Designing a minibinder against a hemerythrin-like protein

The target is a hemerythrin-like domain-containing protein from Bacteroidota.

Target sequence: MSNSPKPIKRNPALVEFSKDHHFGLLLVWKIRQGLQTGIAPVRISRYVSCCYVADLAHHFADEELYLFPHLAPSDPQRLRAEQDHTKIRSLVADIKQKPDDEVKLTAFANLLDAHIRFEERELFNQLQASMSKEELLKLLKNVPARPHLDDGAWNDIFWVRKEQKQMSHAG

Starting binder sequence: MDFDEWERERIREIRRLAEKNGVDLSKHPDYYRDVLNFARDLYESGEFDEESIFDVMSRLFLGVR

Predicted starting complex, target first:
């Protein structure tokens, strides 16, 4: 078997958007940890709603303002990204309205994960190829660096597994 | 560089930061194993740069007490 792919090198103009994506993947991972370990869904849903307001909403708006206009409105990758944003926003609204719904949490995590990977693997590569050097430099100058939710400010750390006491901990 | 080699170098830095910040990395061994598995998945996907993967890893390691 050939080796697995290695990490990519991202154009500097897109690095801040890629940093936003790793916080999205953190959120996906935390949701899945909570669901796998039987955490009450309302605890997970509160965190999802907070992360959406603090991070994802701004990230989607920045992509819609700064990135998507560099592709034609009919571009299939732009259309998919816009559709994903719409579906994710709808799932967040559903999660807020019915925070005990595990099915919606799973759907949100799966869609966000697929969306981020699509953008990194396909959309961002297309953007880098279609944008001029001047456009990329302007993008680099104009993209806001936004703070992300600090996990230290969130009290309910549900993604850390509660472990049974073991002899190593008792000794 | 494969993930195991990359991980060893990055774990040394995380240990230094944990000592500086008073974080006990022995406290949650199963959680840290899960974090490393997640970082491996990101690394081997070929979808992300390694600085971003390290930032994710660091935040998960240092964000628990």
């Amino acid at each position: 078997m050939s080796n697995s792919p290695k990490p990519i090198k991202r154009n500097p103009a897109l690095v801040e958007f890629s940093k936003d994506h790793h916080f999205g993947l953190l959120l996906v991972w935390k949701i899945r940890q909570g669901l796998q370990t039987g955490i009450a869904p309302v605890r997970i849903s509160r965190y999802v709603s907070c992360c959406y307001v603090a991070d994802l909403a701004h990230h989607f708006a920045d992509e819609e303002l700064y990135l998507f206009p560099h592709l034609a409105p009919s571009d299939p990758q732009r259309l998919r990204a816009e559709q994903d944003h719409t579906k994710i926003r709808s799932l967040v609204a559903d999660i807020k309205q019915k925070p005990d719904d595990e099915v919606k949490l799973t759907a949100f995590a799966n869609l966000l994960d697929a969306h981020i990977r699509f953008e990194e693997r396909e959309l961002f590569n297309q953007l880098q190829a279609s944008m001029s050097k001047e456009e990329l430099l302007k993008l680099l100058k104009n993209v806001p660096a936004r703070p992300h939710l600090d996990d230290g400010a969130w009290n309910d750390i549900f993604w850390v597994r509660k472990e049974q006491k073991q002899m190593s901990h008792a000794g | 560089m494969d993930f195991d080699e990359w991980e060893r170098e990055r774990i040394r830095e995380i240990r230094r930061l944990a000592e500086k910040n008073g974080v006990d990395l022995s406290k949650h061994p199963d959680y840290y194993r899960d974090v490393l598995n997640f970082a491996r998945d990101l690394y081997e996907s070929g979808e992300f740069d390694e600085e971003s993967i390290f930032d994710v890893m660091s935040r998960l390691f240092l964000g628990v007490r």

All structures here are computer models, and every effect on binding is predicted from them rather than measured.

Q: What does D34H/L42A/E47Q do to the starting binder?

A: Predicted affinity falls, so the starting design remains the parent, the best design so far. In the parent, binder Asp34 forms a salt bridge with target Arg161, and binder Glu47 pairs with target Arg117 and Arg121. Binder Leu42 only grazes the target. Removing both negative charges may be costly, but the variant cannot be placed reliably, and no single change can be blamed.

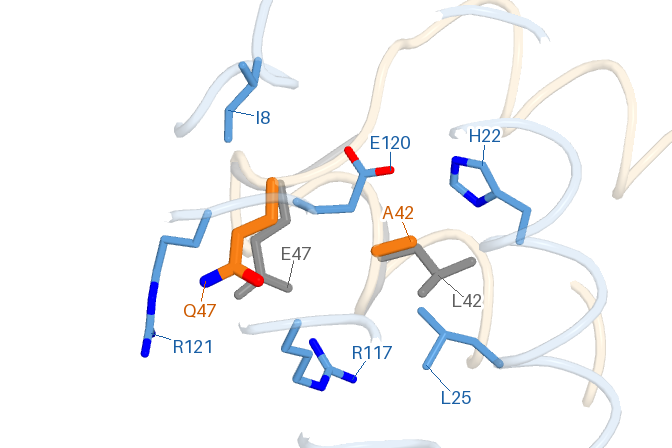
E47Q and L42A near target Leu25, Arg117 and Arg121, with old side chains in gray, new ones in orange and target residues in blue. The close-ups each come from a single predicted structure, whose polar contacts are dashed; some don't hold up in repeat predictions, and the text doesn't count them.

Q: How does E7A/Y43W/S52G compare with the parent?

A: It outperforms the parent in silico by a wide margin, and all three changes are carried forward. Binder position 7 makes no lasting contact either way. Binder Trp43 rests on target Pro7, as the tyrosine did, while binder Gly52 gives up the serine's packing and backbone hydrogen bond with target His22. Elsewhere, binder Arg59 gains a salt bridge to target Asp151, and binder Asp34 leaves target Trp29. These contacts do not readily explain so large a gain.

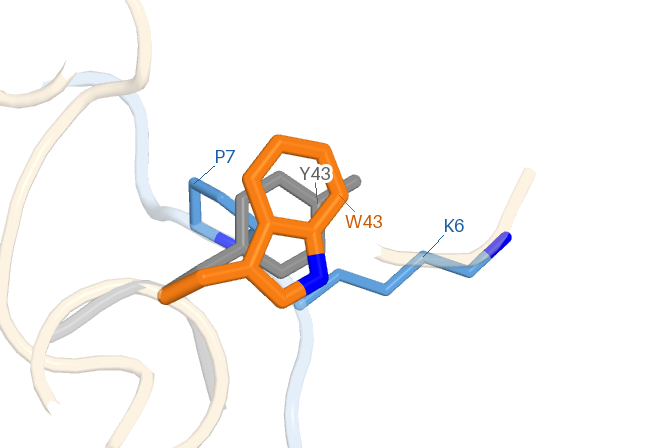
Y43W beside target Lys6 and Pro7.

Q: What happens with E47Q alone?

A: It is predicted to weaken binding and is dropped. Binder Gln47 hydrogen-bonds to target Arg121 and the backbone of target Arg117, but a neutral amide cannot keep the glutamate's salt bridges. This suggests that the arginine pair favors a negative partner. The bridge from binder Arg59 to target Asp151 also disappears.

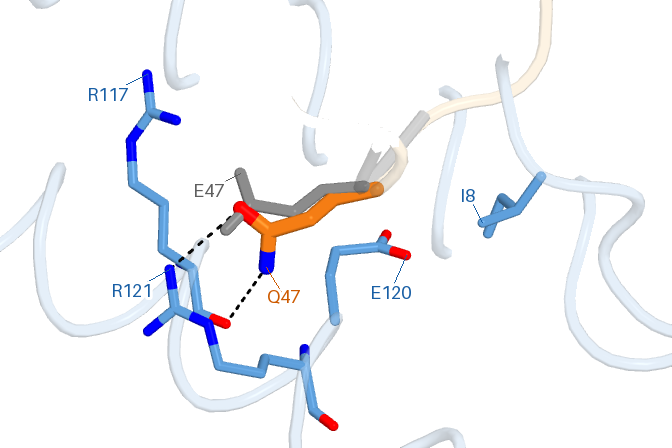
E47Q with target Ile8, Arg117, Glu120 and Arg121.

Q: And E47D at the same position?

A: This change is predicted to be harmless but brings no gain, so the parent stays. The shorter binder Asp47 keeps the salt bridge to target Arg121 and loses the one to Arg117. Binder Arg59 again parts from target Asp151, now without a penalty, which points to the charge at position 47 as the likelier cause of the previous result.

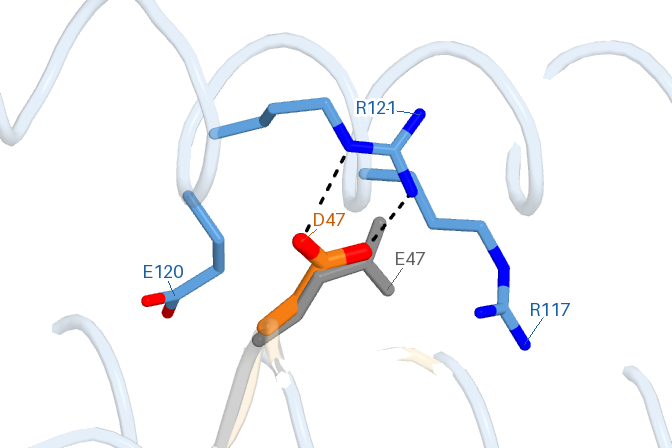
E47D with target Arg117, Glu120 and Arg121.

Q: What is the effect of E44N?

A: The variant underperforms in silico and is set aside. Binder Glu44, in the second helix, lies against target Ser4, whereas asparagine only brushes target Ser4 and Pro5. That small difference does not clearly account for the result.

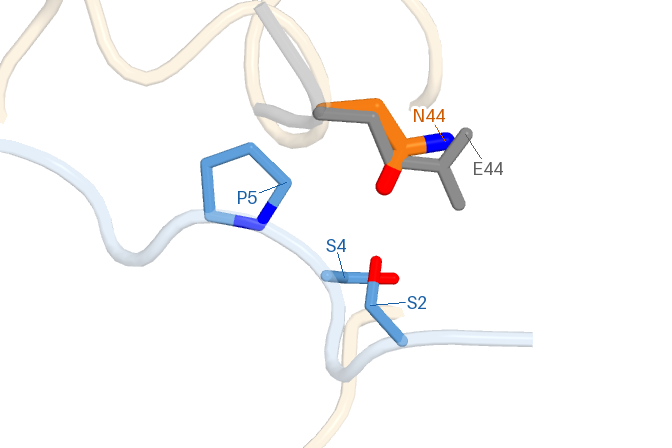
E44N near target Ser2, Ser4 and Pro5.

Q: How does D30S/E47D/R59K fare?

A: Predicted affinity is about level, and the parent is kept. Binder Ser30 trades the aspartate's packing on target Arg161 for hydrogen bonds to target Glu163. Binder Asp47 pairs with both target Arg117 and Arg121. Binder Lys59 stays on target Phe23 but loses the arginine's links to target Leu149 and Asp151. The effects may be small or may cancel.

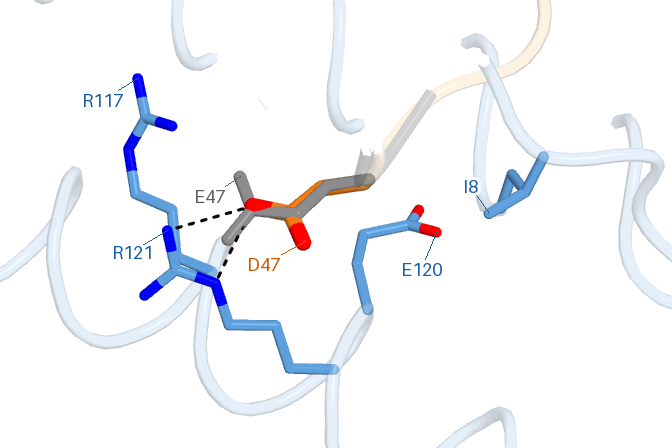
E47D among target Ile8, Arg117, Glu120 and Arg121.

Q: What does G63S do?

A: It is predicted to strengthen binding, and this variant becomes the parent. Binder Gly63, in the third helix, only skims target Ile157. Serine packs against target Trp159 and hydrogen-bonds to it, plausibly securing this end of the helix. Binder Tyr31 also gains a backbone hydrogen bond to target Glu163, and binder Trp43 reaches target Pro5. Meanwhile, binder His28 and Arg59 lose their respective contacts with target Val160 and Asp151.

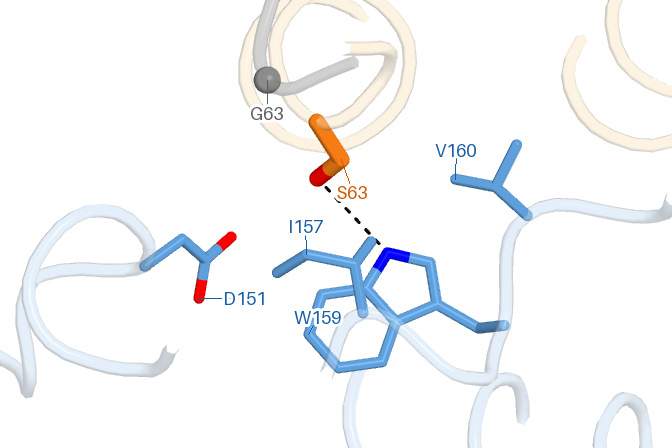
G63S with target Asp151, Ile157, Trp159 and Val160.

Q: What follows from F48R?

A: Predicted affinity falls, so binder Phe48 is retained. From its loop, it packs against target His22, Leu25, Ile116 and Glu120, and its backbone hydrogen-bonds to that of target Ile8. Arginine loses all of this and merely grazes target Pro7. A flexible, charged side chain probably suits this partly nonpolar patch poorly.

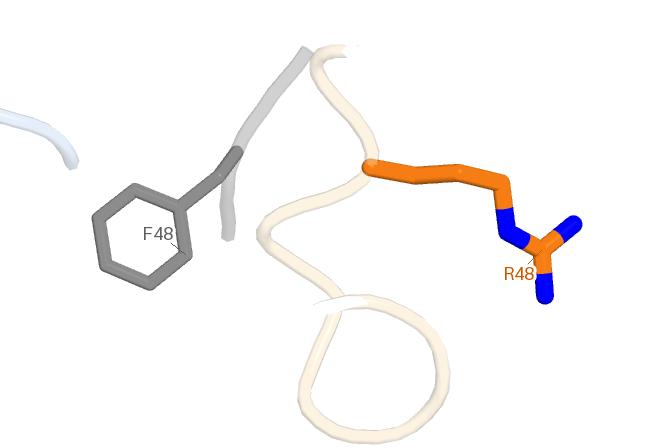
F48R, with the parent binder overlaid on the variant's pose.

Q: How does V56M compare?

A: The change is predicted to be helpful and joins the parent. Binder Val56, in the third helix, scarcely reaches target His22 and Leu26, while methionine packs against both. Its longer, flexible side chain seems to fill a gap, although binder Phe38 loses contact with target Leu25.

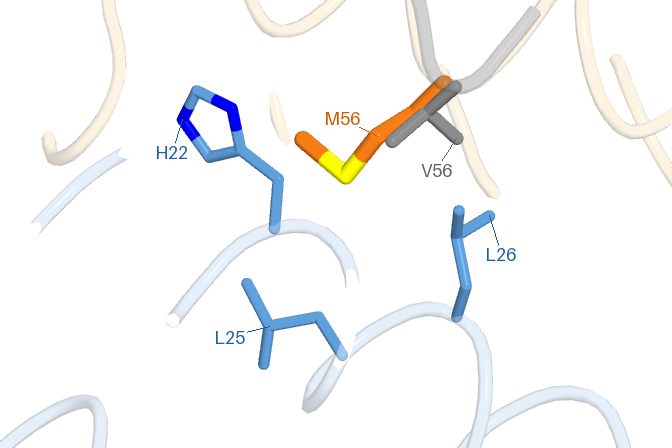
V56M facing target His22, Leu25 and Leu26.

Q: What about M56F?

A: It underperforms in silico, and methionine stays. Binder Phe56 keeps the contacts with target His22 and Leu26 and adds Leu25, but binder Phe38 comes away from target Leu26. The rigid ring may disturb neighboring packing that methionine accommodates.

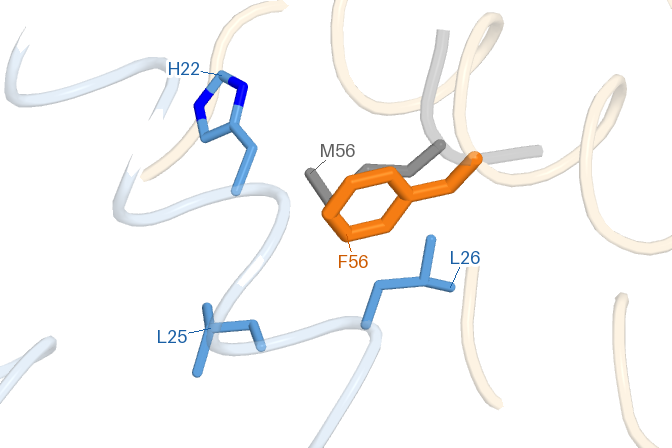
M56F facing target His22, Leu25 and Leu26.

Q: What does D30S do by itself?

A: Predicted affinity hardly moves, so the parent stands. Binder Asp30 packs against target Arg161 and Glu163, close to the latter's like charge. Serine removes that repulsion, keeps the backbone hydrogen bond to target Glu163 and adds a side-chain one. However, it gives up the packing, and binder His28 also leaves target Glu163, so the trade may be even.

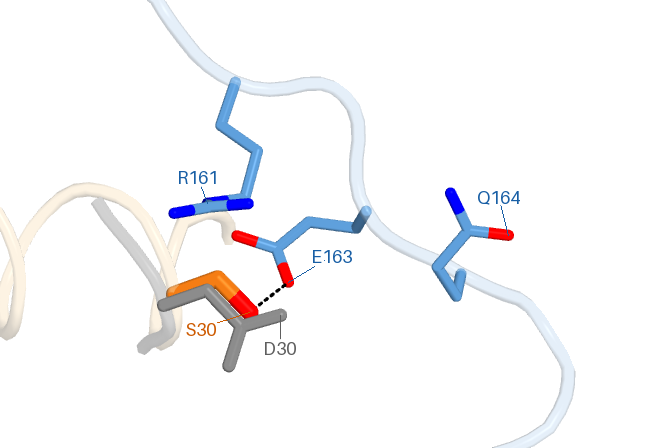
D30S near target Arg161, Glu163 and Gln164.

Q: What is the result of D49A?

A: It is predicted to be neutral and is not adopted. Binder Asp49, in a loop, lightly touches target Pro7, Ile8 and His22, and alanine brushes only Ile8. The aspartate appears to contribute little.

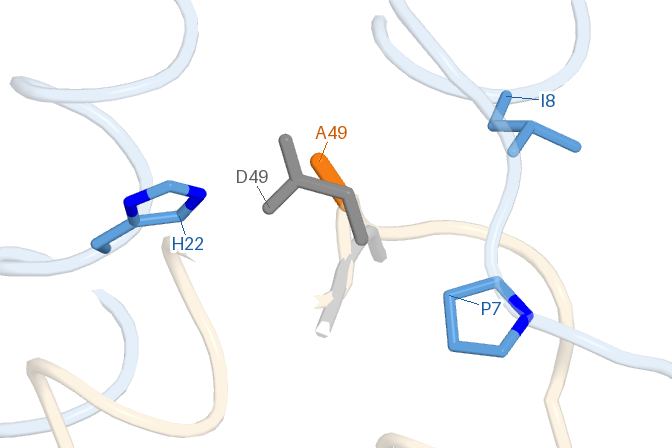
D49A beside target Pro7, Ile8 and His22.

Q: And D49N?

A: It roughly matches the parent in silico, and the parent is unchanged. Binder Asn49 settles against target Pro7, which the aspartate only grazes, yet no benefit follows. The position seems tolerant.

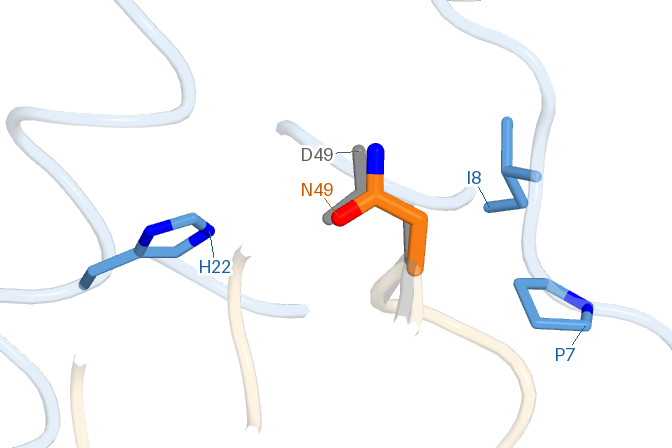
D49N beside target Pro7, Ile8 and His22.

Q: How does the round with D30S/F48I/L60F turn out?

A: Predicted affinity falls sharply, and the set is discarded. Binder Ile48 touches target His22 in place of the phenylalanine's partners, target Leu25 and Glu120. Binder Phe60 keeps the leucine's contacts with target Leu26 and Trp29 and extends to Lys30 and Trp159, while binder Ser63 loses its hydrogen bond to target Trp159. Since D30S alone is neutral, suspicion falls on the other two changes, which this round cannot separate.

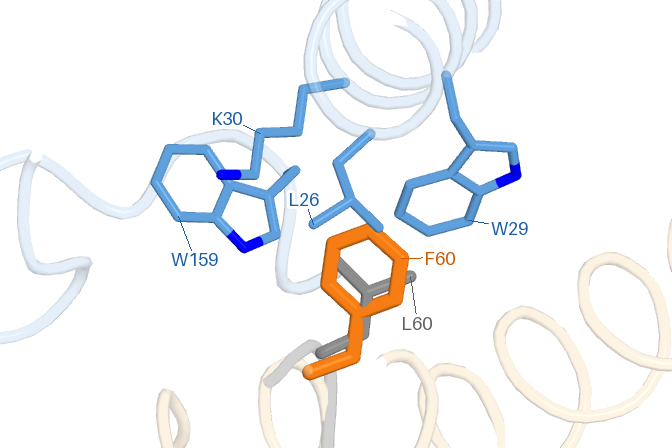
L60F with target Leu26, Trp29, Lys30 and Trp159.

Q: What comes of D30S/Y31H/E47D?

A: Together they are predicted to be harmless, but they do not displace the parent. Binder His31 keeps the tyrosine's contact with target Val160 while losing those with Trp29, Trp159 and Glu163. Binder Ser30 hydrogen-bonds to target Glu163, and binder Asp47 preserves the arginine salt bridges. New contacts, including a hydrogen bond from binder Ser45 to target Arg117, may compensate for the smaller ring.

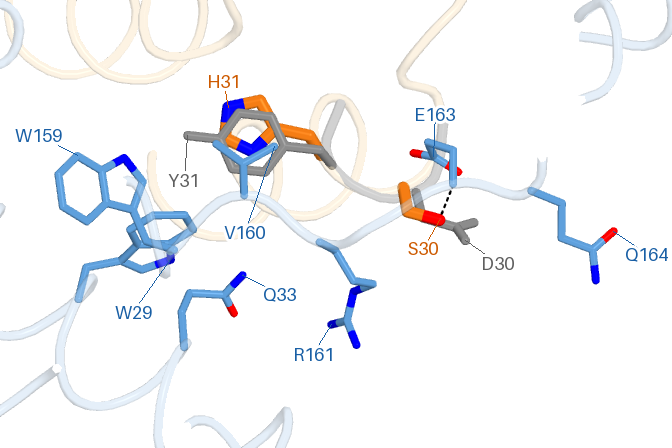
Y31H and D30S near target Trp29, Trp159, Val160, Arg161 and Glu163.

Q: What does F38D do?

A: It is predicted to be very harmful and is rejected. Binder Phe38, in the second helix, lies against target Leu26 and Trp29. The variant yields no dependable model of the complex, but replacing an aromatic ring with a small acid would be expected to cost packing and put a charge against a nonpolar surface.

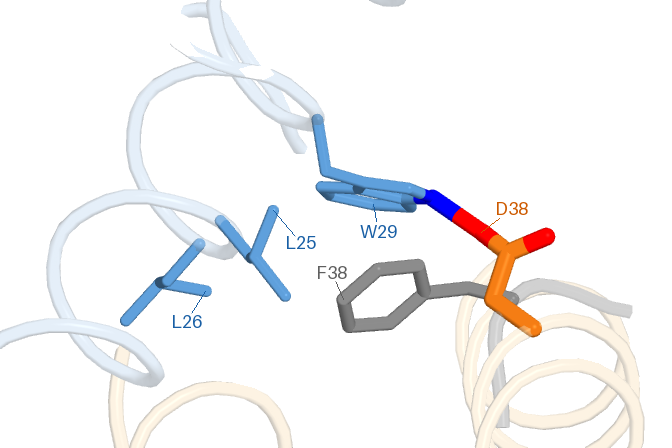
F38D with target Leu25, Leu26 and Trp29.

Q: How does E44D fare?

A: Predicted binding is essentially unchanged, and the parent stays. Binder Glu44 now only skims target Pro5, and aspartate makes no consistent contact. Set beside E44N, this hints that charge matters more than reach here, though the parents differ and no salt bridge to the target explains it.

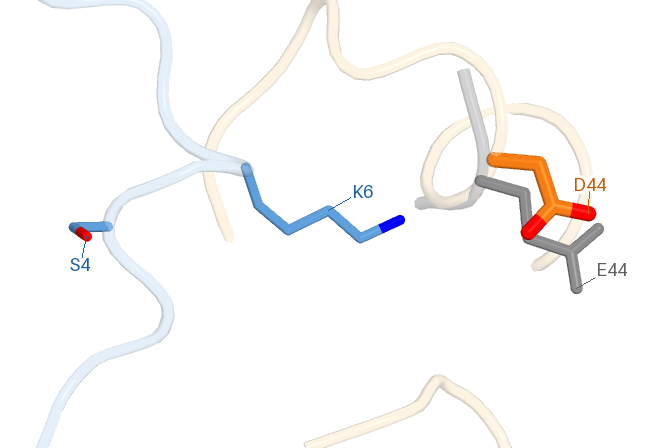
E44D near target Ser4 and Lys6.

The best design overall carries E7A/Y43W/S52G/V56M/G63S. It far outperforms the starting binder in silico, and its interface is modelled with confidence.

Final binder sequence: MDFDEWARERIREIRRLAEKNGVDLSKHPDYYRDVLNFARDLWESGEFDEEGIFDMMSRLFLSVR

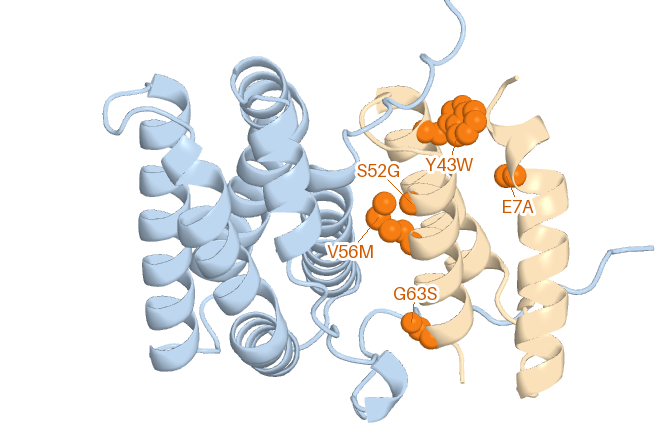
The final complex, with the target in pale blue, the binder in pale orange and the side chains that differ from the start as orange spheres.

The predictions favor a binder that covers the target helix bearing His22, Leu25, Leu26 and Trp29 with well-fitted nonpolar side chains. On the binder, that means aromatic Phe38 and Phe48, flexible Met56 and aliphatic Leu60. Around this core, they favor an acid at binder position 47 facing target Arg117 and Arg121, and a small hydrogen-bonding serine at binder position 63 against target Trp159. Binder Asp34 pairs with target Arg161, though it is never changed alone, and binder Ala7, Trp43 and Gly52 are supported only as a group.

Binder positions 30 and 49 tolerate the replacements tried. The predictions argue against a charge at binder positions 38 or 48, a neutral amide at 44 or 47, phenylalanine at 56, and the combination containing F48I/L60F. Touching more of the target does not by itself raise predicted affinity.